The binder covers a largely hydrophobic, helical surface of an archaeal signal recognition particle SRP54 helical bundle domain-containing protein, along with an adjoining polar loop. It is a 67-residue minibinder whose first helix makes most of the contacts, with support from the second. All structures and effects described here come from computational prediction and may not reflect real binding.

Target sequence: MALEGLSRGIFRSLGFLRSKRRLDEDELKEMTKSLRRALQEADFNVRQTKEIVERLEDRMREEEPRPGLDLQTHAMNILYMELV

Starting binder: SEDEAERAFRKMKLPLLRALLEFQLGSIQKELKGDIDDDERERKERKVARTKAMLREVAEQLEEVDN

Structure prediction before any mutation:
């Protein structure tokens, strides 16, 4: 089912952040590369995919999660806000 | 706690998927308002239909979670 595939791809990508307190640059790039691939496989617009993923990447570098917030939830919040 | 984080994560999955699909739908519909040929229009209209079908499925799953 198309929705299940999209869901699996997105949340596998965010799974790279599980149990991490910080990301180095290689880990951040790996997560965003995986996320970009998941969106492209779901036939999302290539240019808009690039823009969203680059904004997520930039904000992950610029913004620290609130005290006590895990990185995975932090990334989900950023992504959500860029989409609405 | 880890239990609270897991519940928060579960609660966000469907809203995030909805936001992604709504973003995609808006993007395709904007392209359809432009000057595109008939073949490209047909392809994008099929893409709209697929995106809307996924949004309906997300909406159904959200109602099940909320109940």
């Amino acid at each position: 089912m198309a929705l299940e595939g999209l869901s699996r791809g997105i949340f596998r990508s965010l799974g790279f952040l599980r149990s991490k307190r910080r990301l180095d640059e290689d880990e951040l790039k790996e997560m965003t590369k995986s996320l970009r691939r998941a969106l492209q496989e779901a036939d999302f617009n290539v240019r808009q995919t690039k823009e969203i993923v680059e904004r997520l990447e930039d904000r992950m570098r610029e913004e620290e999660p609130r005290p006590g917030l895990d990185l995975q939830t932090h990334a989900m919040n950023i992504l959500y806000m860029e989409l609405v | 706690s880890e239990d609270e984080a897991e519940r928060a994560f579960r609660k966000m999955k469907l809203p995030l998927l909805r936001a992604l699909l709504e973003f995609q739908l808006g993007s395709i519909q904007k392209e359809l308002k432009g000057d595109i040929d008939d073949d490209e229009r047909e392809r994008k209209e099929r893409k709209v239909a697929r995106t809307k079908a996924m949004l309906r499925e997300v909406a159904e799953q959200l109602e099940e979670v909320d109940n």

Each design makes substitutions in the incumbent, the best binder so far, and is compared with it.

Design 1. Binder Lys13 rests against target Phe11, and Met54 against target Ala2 and Leu3. What happens to predicted binding with Lys13→Tyr + Met54→Lys?

Result: It decreases sharply. Tyr13 hydrogen-bonds to the target's Ser7 backbone, but binder positions 13, 16 and 17 all lose target Phe11, and Lys54 loses target Leu3. The new bond probably cannot repay the lost hydrophobic contact.

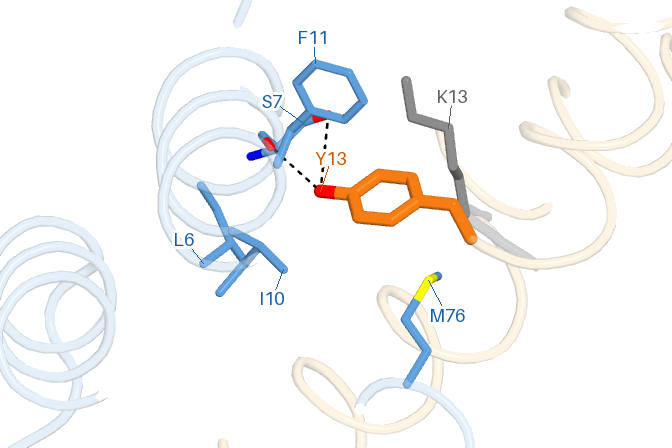
Lys13→Tyr, old side chain gray and new orange, with target Ser7, Ile10, Phe11 and Met76 in blue. Only one of the repeated predictions is pictured each time, with dashes for its possible hydrogen bonds; the text follows the consensus of the predictions, so the two can differ.

Design 2. Binder Met12 touches target Met76 and Asn77, while Leu17 touches target Leu6, Ser7 and Phe11. Does Met12→Phe + Leu17→Arg at least match the incumbent?

Result: No, it is predicted to fall far short, with no reliable binding arrangement. A charge among hydrophobic neighbors is a plausible cause, though the rigid Phe12 ring could contribute.

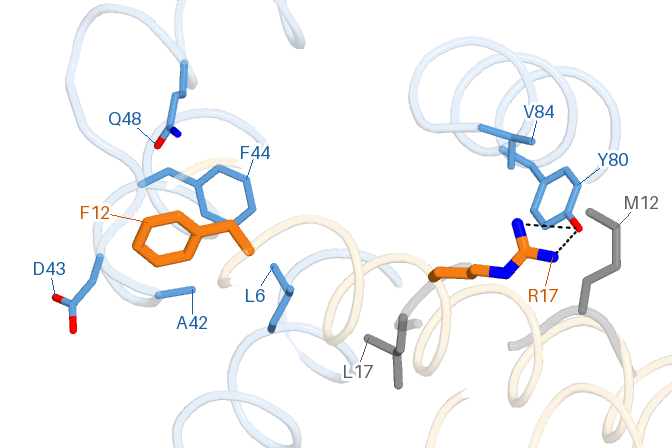
Met12→Phe + Leu17→Arg, with target residues including Leu6, Phe44 and Tyr80.

Design 3. Binder Leu20 nestles among target Ile10, Phe44 and Leu83, and Glu57 lies against target Leu3. Does Leu20→Gln + Glu57→Ala make the binder less effective?

Result: Yes, much less, by prediction, and its placement becomes uncertain. Burying glutamine's polar amide in an oily pocket is probably costly, although alanine also has less reach toward target Leu3.

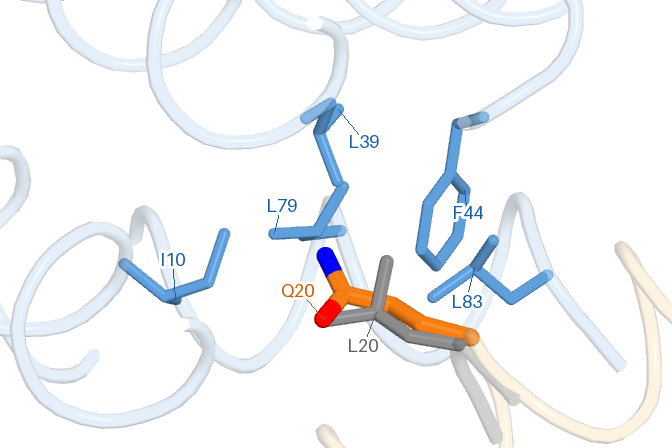
Leu20→Gln, laid onto the earlier design's pose, with target Ile10, Phe44 and Leu83.

Design 4. Binder Leu21 touches target Leu6, and Phe23 lies against target Gln48, Ile52 and Leu83. Is Leu21→Phe + Phe23→Tyr worse at binding than the incumbent?

Result: Yes, it is modelled as worse. Both rings keep those partners, and Tyr23 adds a hydrogen bond to target Glu51. However, binder Leu16 and Leu17 lose target Phe11, suggesting that the added bulk shifts the helix.

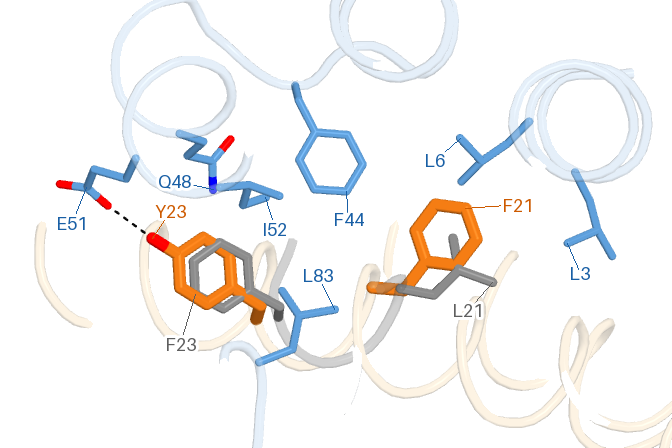
Leu21→Phe + Phe23→Tyr, with target Leu6, Gln48, Glu51, Ile52 and Leu83.

Design 5. Binder Lys13 contacts target Phe11, and Glu31 hydrogen-bonds to target Asn45. How does predicted binding respond to Lys13→Ser + Glu31→Asn?

Result: It increases, and this pair is carried forward. Ser13 only grazes target Met76, and Asn31 has no lasting partner. Meanwhile, binder Glu6 reaches target Phe11 and binder Phe9 gains target Ile10 and Leu14, though Leu16 and Leu17 lose that phenylalanine. The small serine may let the helix settle differently, but neither substitution can be credited alone.

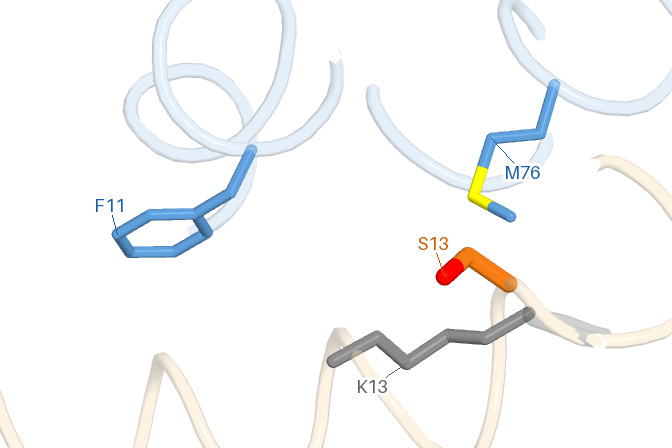
Lys13→Ser, with target Phe11 and Met76.

Design 6. Binder Pro15 skims target Tyr80, while Arg43, in the second helix, makes no steady contact. Does Pro15→Thr + Arg43→Asp meet the bar set by the new incumbent?

Result: Yes, it is predicted to surpass it and becomes the incumbent. Thr15 sits against target Tyr80, and binder Asp43 stays clear of the target. Binder Ser13 and Leu16 take over target Phe11 from Glu6 and Phe9. Replacing proline restores a backbone hydrogen-bond donor and may steady the helix, although the charge reversal could also matter.

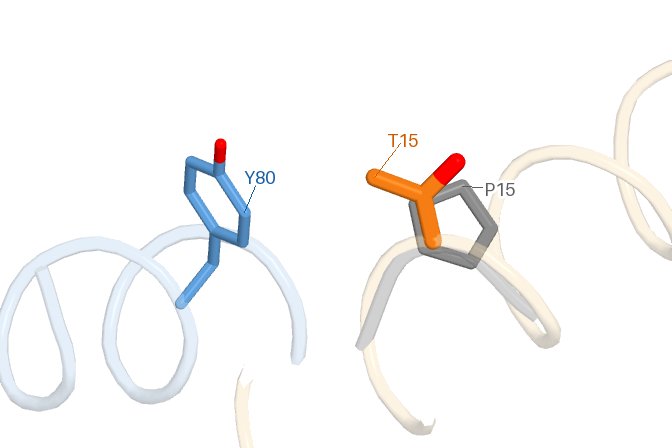
Pro15→Thr, with target Tyr80.

Design 7. Binder Ser13 now touches target Phe11, and Asn31 has no regular partner. Does Ser13→Gln + Asn31→Asp weaken binding?

Result: No, the two are expected to be about equally effective, so the incumbent stays. Gln13 keeps target Phe11, and Asp31 remains unengaged. Position 13 apparently has room for a longer, flexible polar side chain.

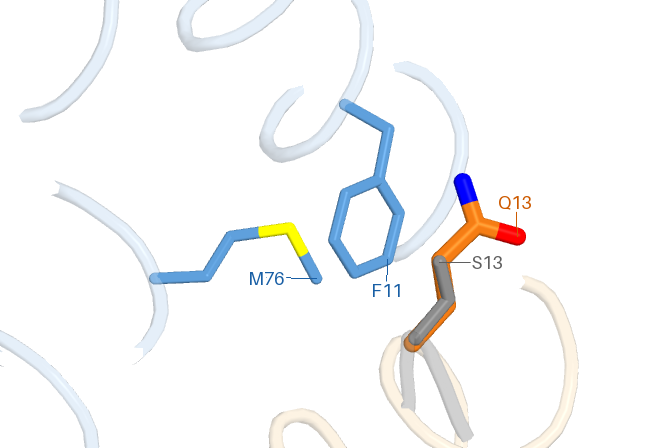
Ser13→Gln, with target Phe11 and Met76.

Design 8. Binder Gln24 touches target Phe44 and hydrogen-bonds to the target's Ala42 backbone, while binder Glu42 has no steady contact. Is Gln24→Asn + Glu42→Ala a worse binder?

Result: No, they are comparable in the prediction, and the incumbent is retained. The shorter Asn24 keeps target Phe44 but loses the hydrogen bond, which therefore seems dispensable. Binder Ala42 remains out of contact.

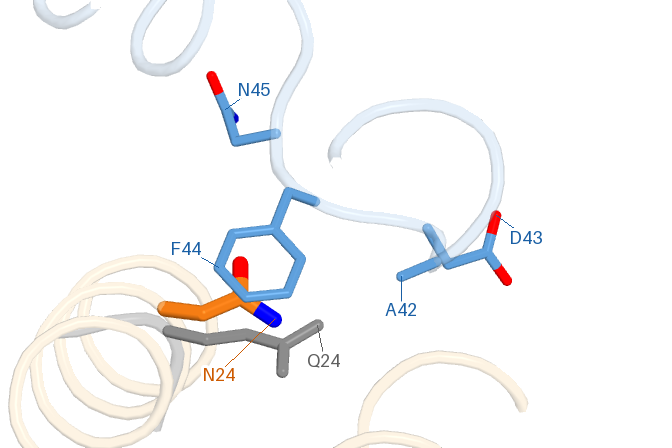
Gln24→Asn, with target Ala42, Asp43, Phe44 and Asn45.

Design 9. Binder Leu17 contacts target Leu6, Ser7 and Phe11, and Met54 covers target Ala2 and Leu3. What does Leu17→Phe + Met54→His do to predicted binding?

Result: It drops steeply. Phe17 trades target Phe11 for Leu3 and Ile10, and binder Leu21 loses target Leu6. His54 gives up methionine's contacts for a hydrogen bond to the target's Met1 backbone. Rigid rings may fit this patch less well than aliphatic chains.

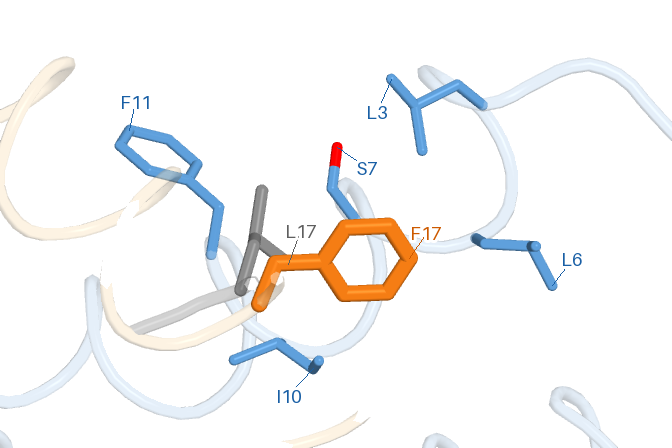
Leu17→Phe, with target Leu3, Leu6, Ser7, Ile10 and Phe11.

Design 10. Binder Ala19 sits against target Tyr80 and Leu83, and Glu57 against target Leu3. Is Ala19→Gly + Glu57→Val at least as good as the incumbent?

Result: No, its computed binding falls short. Val57 keeps target Leu3, but Gly19 hardly reaches alanine's partners. Glycine removes a snug methyl group, and both new residues favor helices less, which may add to the loss.

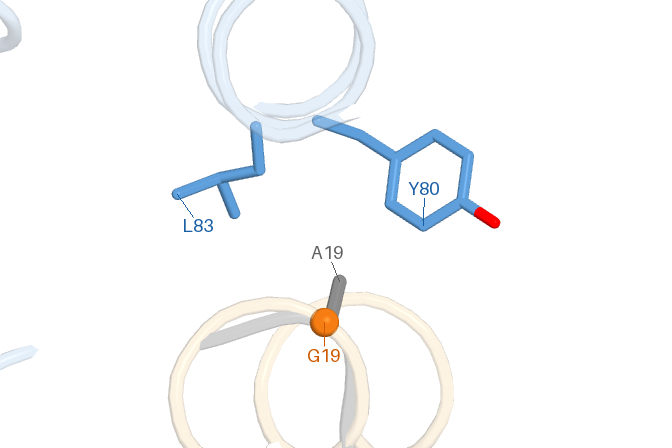
Ala19→Gly, with target Tyr80 and Leu83.

Design 11. Binder Leu21 meets target Leu6, and Met54 meets target Ala2 and Leu3. Does Leu21→Arg + Met54→Phe leave the binder less effective?

Result: Yes, far less in the prediction. Both keep their partners, Arg21 hydrogen-bonds to the target's Ala42 backbone, and Phe54 adds target Leu6. Binder Leu16 loses target Phe11, but the contacts do not readily explain so large a decline.

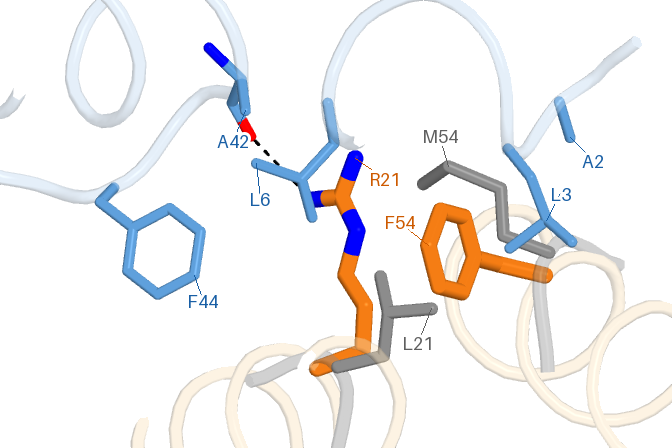
Leu21→Arg + Met54→Phe, with target Ala2, Leu3, Leu6 and Ala42.

Design 12. Binder Leu16 lies among target Phe11, Met76, Leu79 and Tyr80, while Ser27 hydrogen-bonds to target Gln48. Is Leu16→Pro + Ser27→Glu worse than the incumbent?

Result: Yes, it is predicted to be much worse. Glu27 preserves the hydrogen bond, but Pro16 loses target Phe11 and Leu79, and binder Ser13 and Leu17 also leave that phenylalanine. Proline probably underfills the site and distorts the helix. New salt bridges from binder Glu2 and Glu6 to target Arg18 and Arg8 do not compensate.

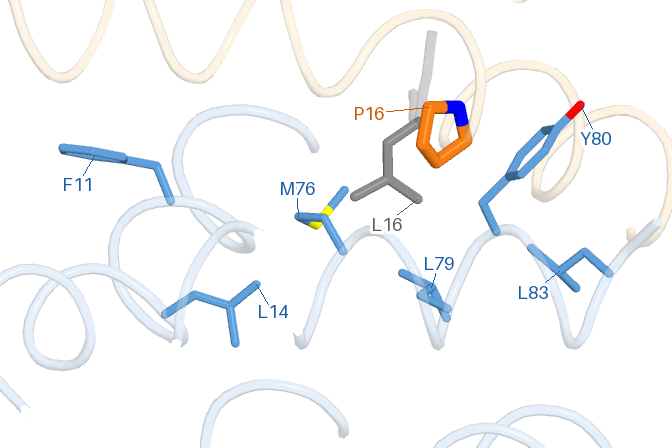
Leu16→Pro, with target Phe11, Met76, Leu79 and Tyr80.

Design 13. Binder Met12 touches target Thr73 and Met76, and Phe23 touches target Gln48, Ile52 and Leu83. Which way does predicted binding move with Met12→Ala + Phe23→Arg?

Result: It decreases. Ala12 just brushes target Met76. Arg23 hydrogen-bonds to the backbone of target Glu82 and Leu83 but loses Ile52, while binder Gln24 and Ser27 lose their hydrogen bonds. Reduced hydrophobic coverage at both positions is a likely cause.

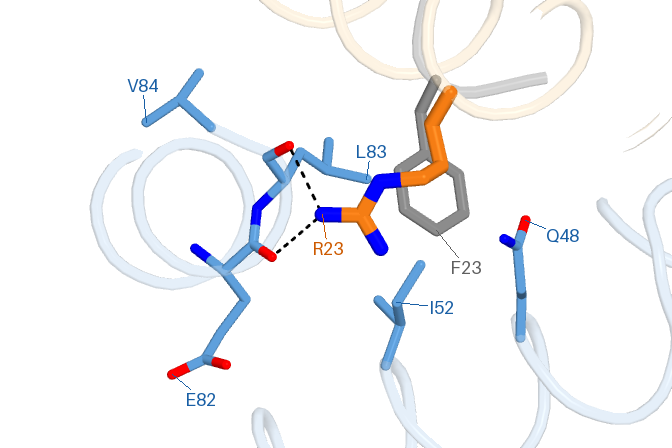
Phe23→Arg, with target Gln48, Ile52, Glu82 and Leu83.

Design 14. Binder Leu17 lies against target Leu6, Ser7 and Phe11, and Gln24 contacts target Ala42 and Phe44. Can Leu17→Ala + Gln24→Met equal the incumbent?

Result: No, it is modelled as far weaker. Ala17 only skims target Leu6 and Ile10, and Met24 touches target Asp43 and Phe44 without a hydrogen bond. Since Asn24 loses that bond with little apparent cost, the gap left at position 17 is the likelier cause.

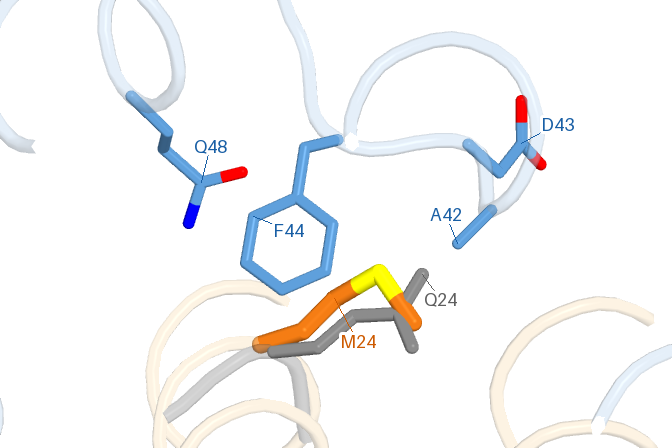
Gln24→Met, with target Ala42, Asp43 and Phe44.

Design 15. Binder Phe23 covers target Gln48, Ile52 and Leu83, and Glu57 touches target Leu3. Does Phe23→Met + Glu57→Trp reduce the binder's effectiveness?

Result: Yes, the expected loss is large. Met23 exchanges target Ile52 for Phe44, and Trp57 keeps target Leu3. Binder Leu17 slips off target Ser7 and Phe11, and Leu21 off target Leu6. Either the missing ring or tryptophan's bulk may unseat the first helix.

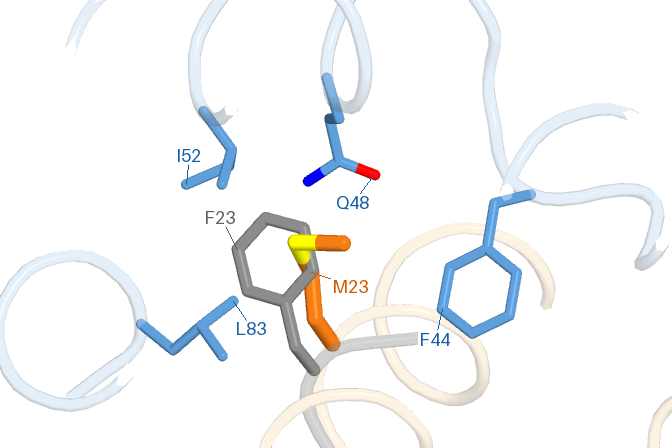
Phe23→Met, with target Phe44, Gln48, Ile52 and Leu83.

Design 16. Binder Leu16 contacts target Phe11, Met76, Leu79 and Tyr80, and Ala19 contacts target Tyr80 and Leu83. Does Leu16→Val + Ala19→Lys bind worse than the incumbent?

Result: Yes, much worse, according to the prediction. Val16 retains only target Leu79, and binder Leu17 loses target Phe11. Valine is probably too short to span the site. Lys19 keeps alanine's partners but brings charge and bulk to a close hydrophobic contact.

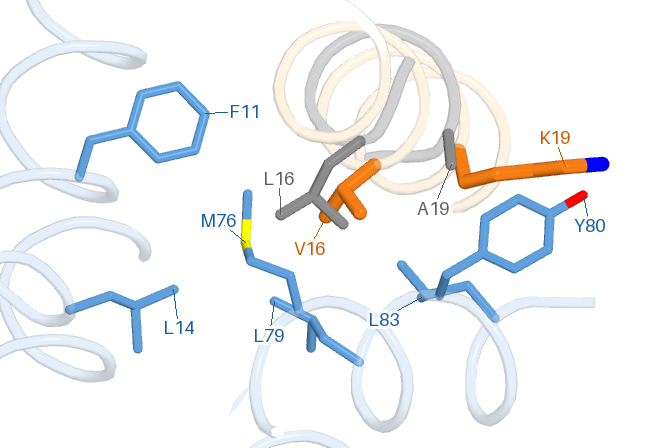
Leu16→Val + Ala19→Lys, with target Phe11, Met76, Leu79, Tyr80 and Leu83.

Design 17. Binder Ser13 touches target Phe11, which Leu17 also contacts along with target Leu6 and Ser7. What becomes of predicted binding with Ser13→Trp + Leu17→Asp?

Result: It falls sharply, and no dependable bound structure emerges. Aspartate would bury a charge, while tryptophan may crowd the area around target Phe11, as tyrosine may in design 1. Either could suffice.

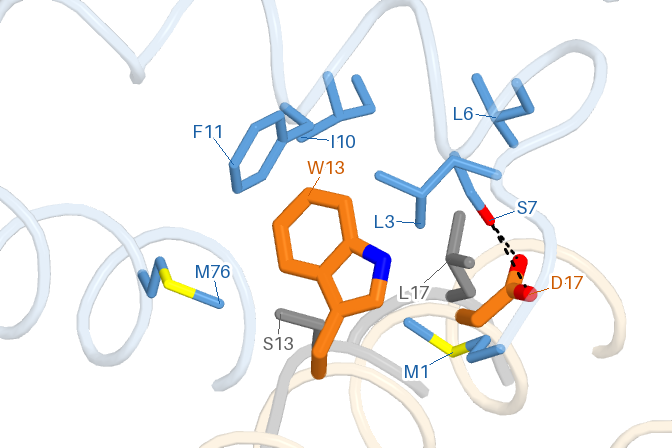
Ser13→Trp + Leu17→Asp, with target Leu6, Ser7, Ile10 and Phe11.

Design 18. Binder Leu16 sits among target Phe11, Met76, Leu79 and Tyr80, and Leu20 among target Ile10, Phe44 and Leu83. Does Leu16→Ala + Leu20→Ile hold its own against the incumbent?

Result: No, it is predicted to fall far below it, with an unresolved placement on the target. Alanine probably leaves a cavity, and isoleucine, branching nearer the backbone, may not reproduce leucine's fit.

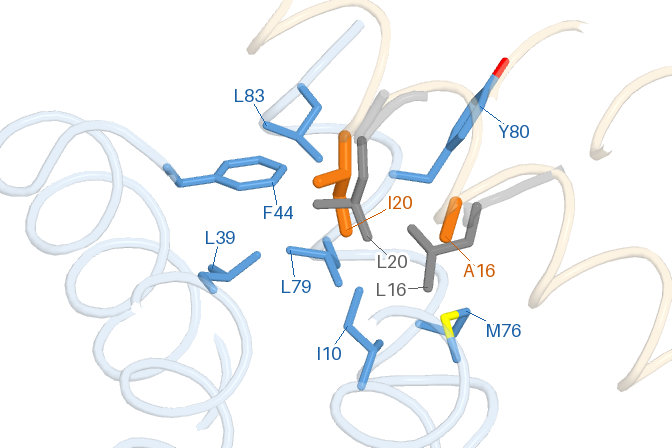
Leu16→Ala + Leu20→Ile, with target Ile10, Phe44, Met76, Leu79, Tyr80 and Leu83.

The best overall is design 6, which carries Lys13→Ser + Pro15→Thr + Glu31→Asn + Arg43→Asp. It is predicted to bind better than the starting binder, and its interface is modelled with confidence.

Final binder: SEDEAERAFRKMSLTLLRALLEFQLGSIQKNLKGDIDDDEREDKERKVARTKAMLREVAEQLEEVDN

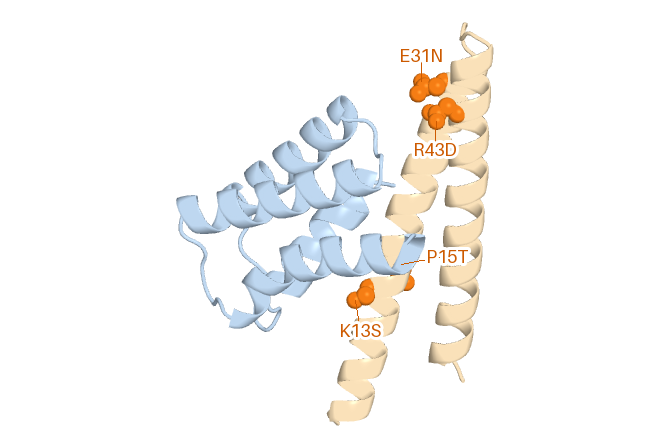
The final complex, target pale blue and binder pale orange, with side chains that differ from the start as orange spheres.

Because substitutions come in pairs, preferences at single positions are inferences. The predictions favor a hydrophobic stripe on the binder's first helix: Leu16 against target Phe11, Met76, Leu79 and Tyr80; Leu17 against target Leu6, Ser7 and Phe11; Leu20 among target Ile10, Phe44 and Leu83; and Phe23 over target Ile52. Around it they favor keeping binder Met12, Leu21 and a small Ala19, with Met54 and Glu57 covering target Leu3 from the second helix.

Modest polar side chains suit the edges: serine or glutamine at binder position 13, threonine at 15, glutamine or asparagine at 24, and asparagine or aspartate at 31. The best design also retains binder Ser27's hydrogen bond to target Gln48 and Lys47's salt bridge to target Asp43.

The predictions disfavor shortening the central leucines or making them polar, placing rings at binder positions 13, 17 or 54, putting proline or glycine in the contact helix, and trading hydrophobic fit for an extra hydrogen bond.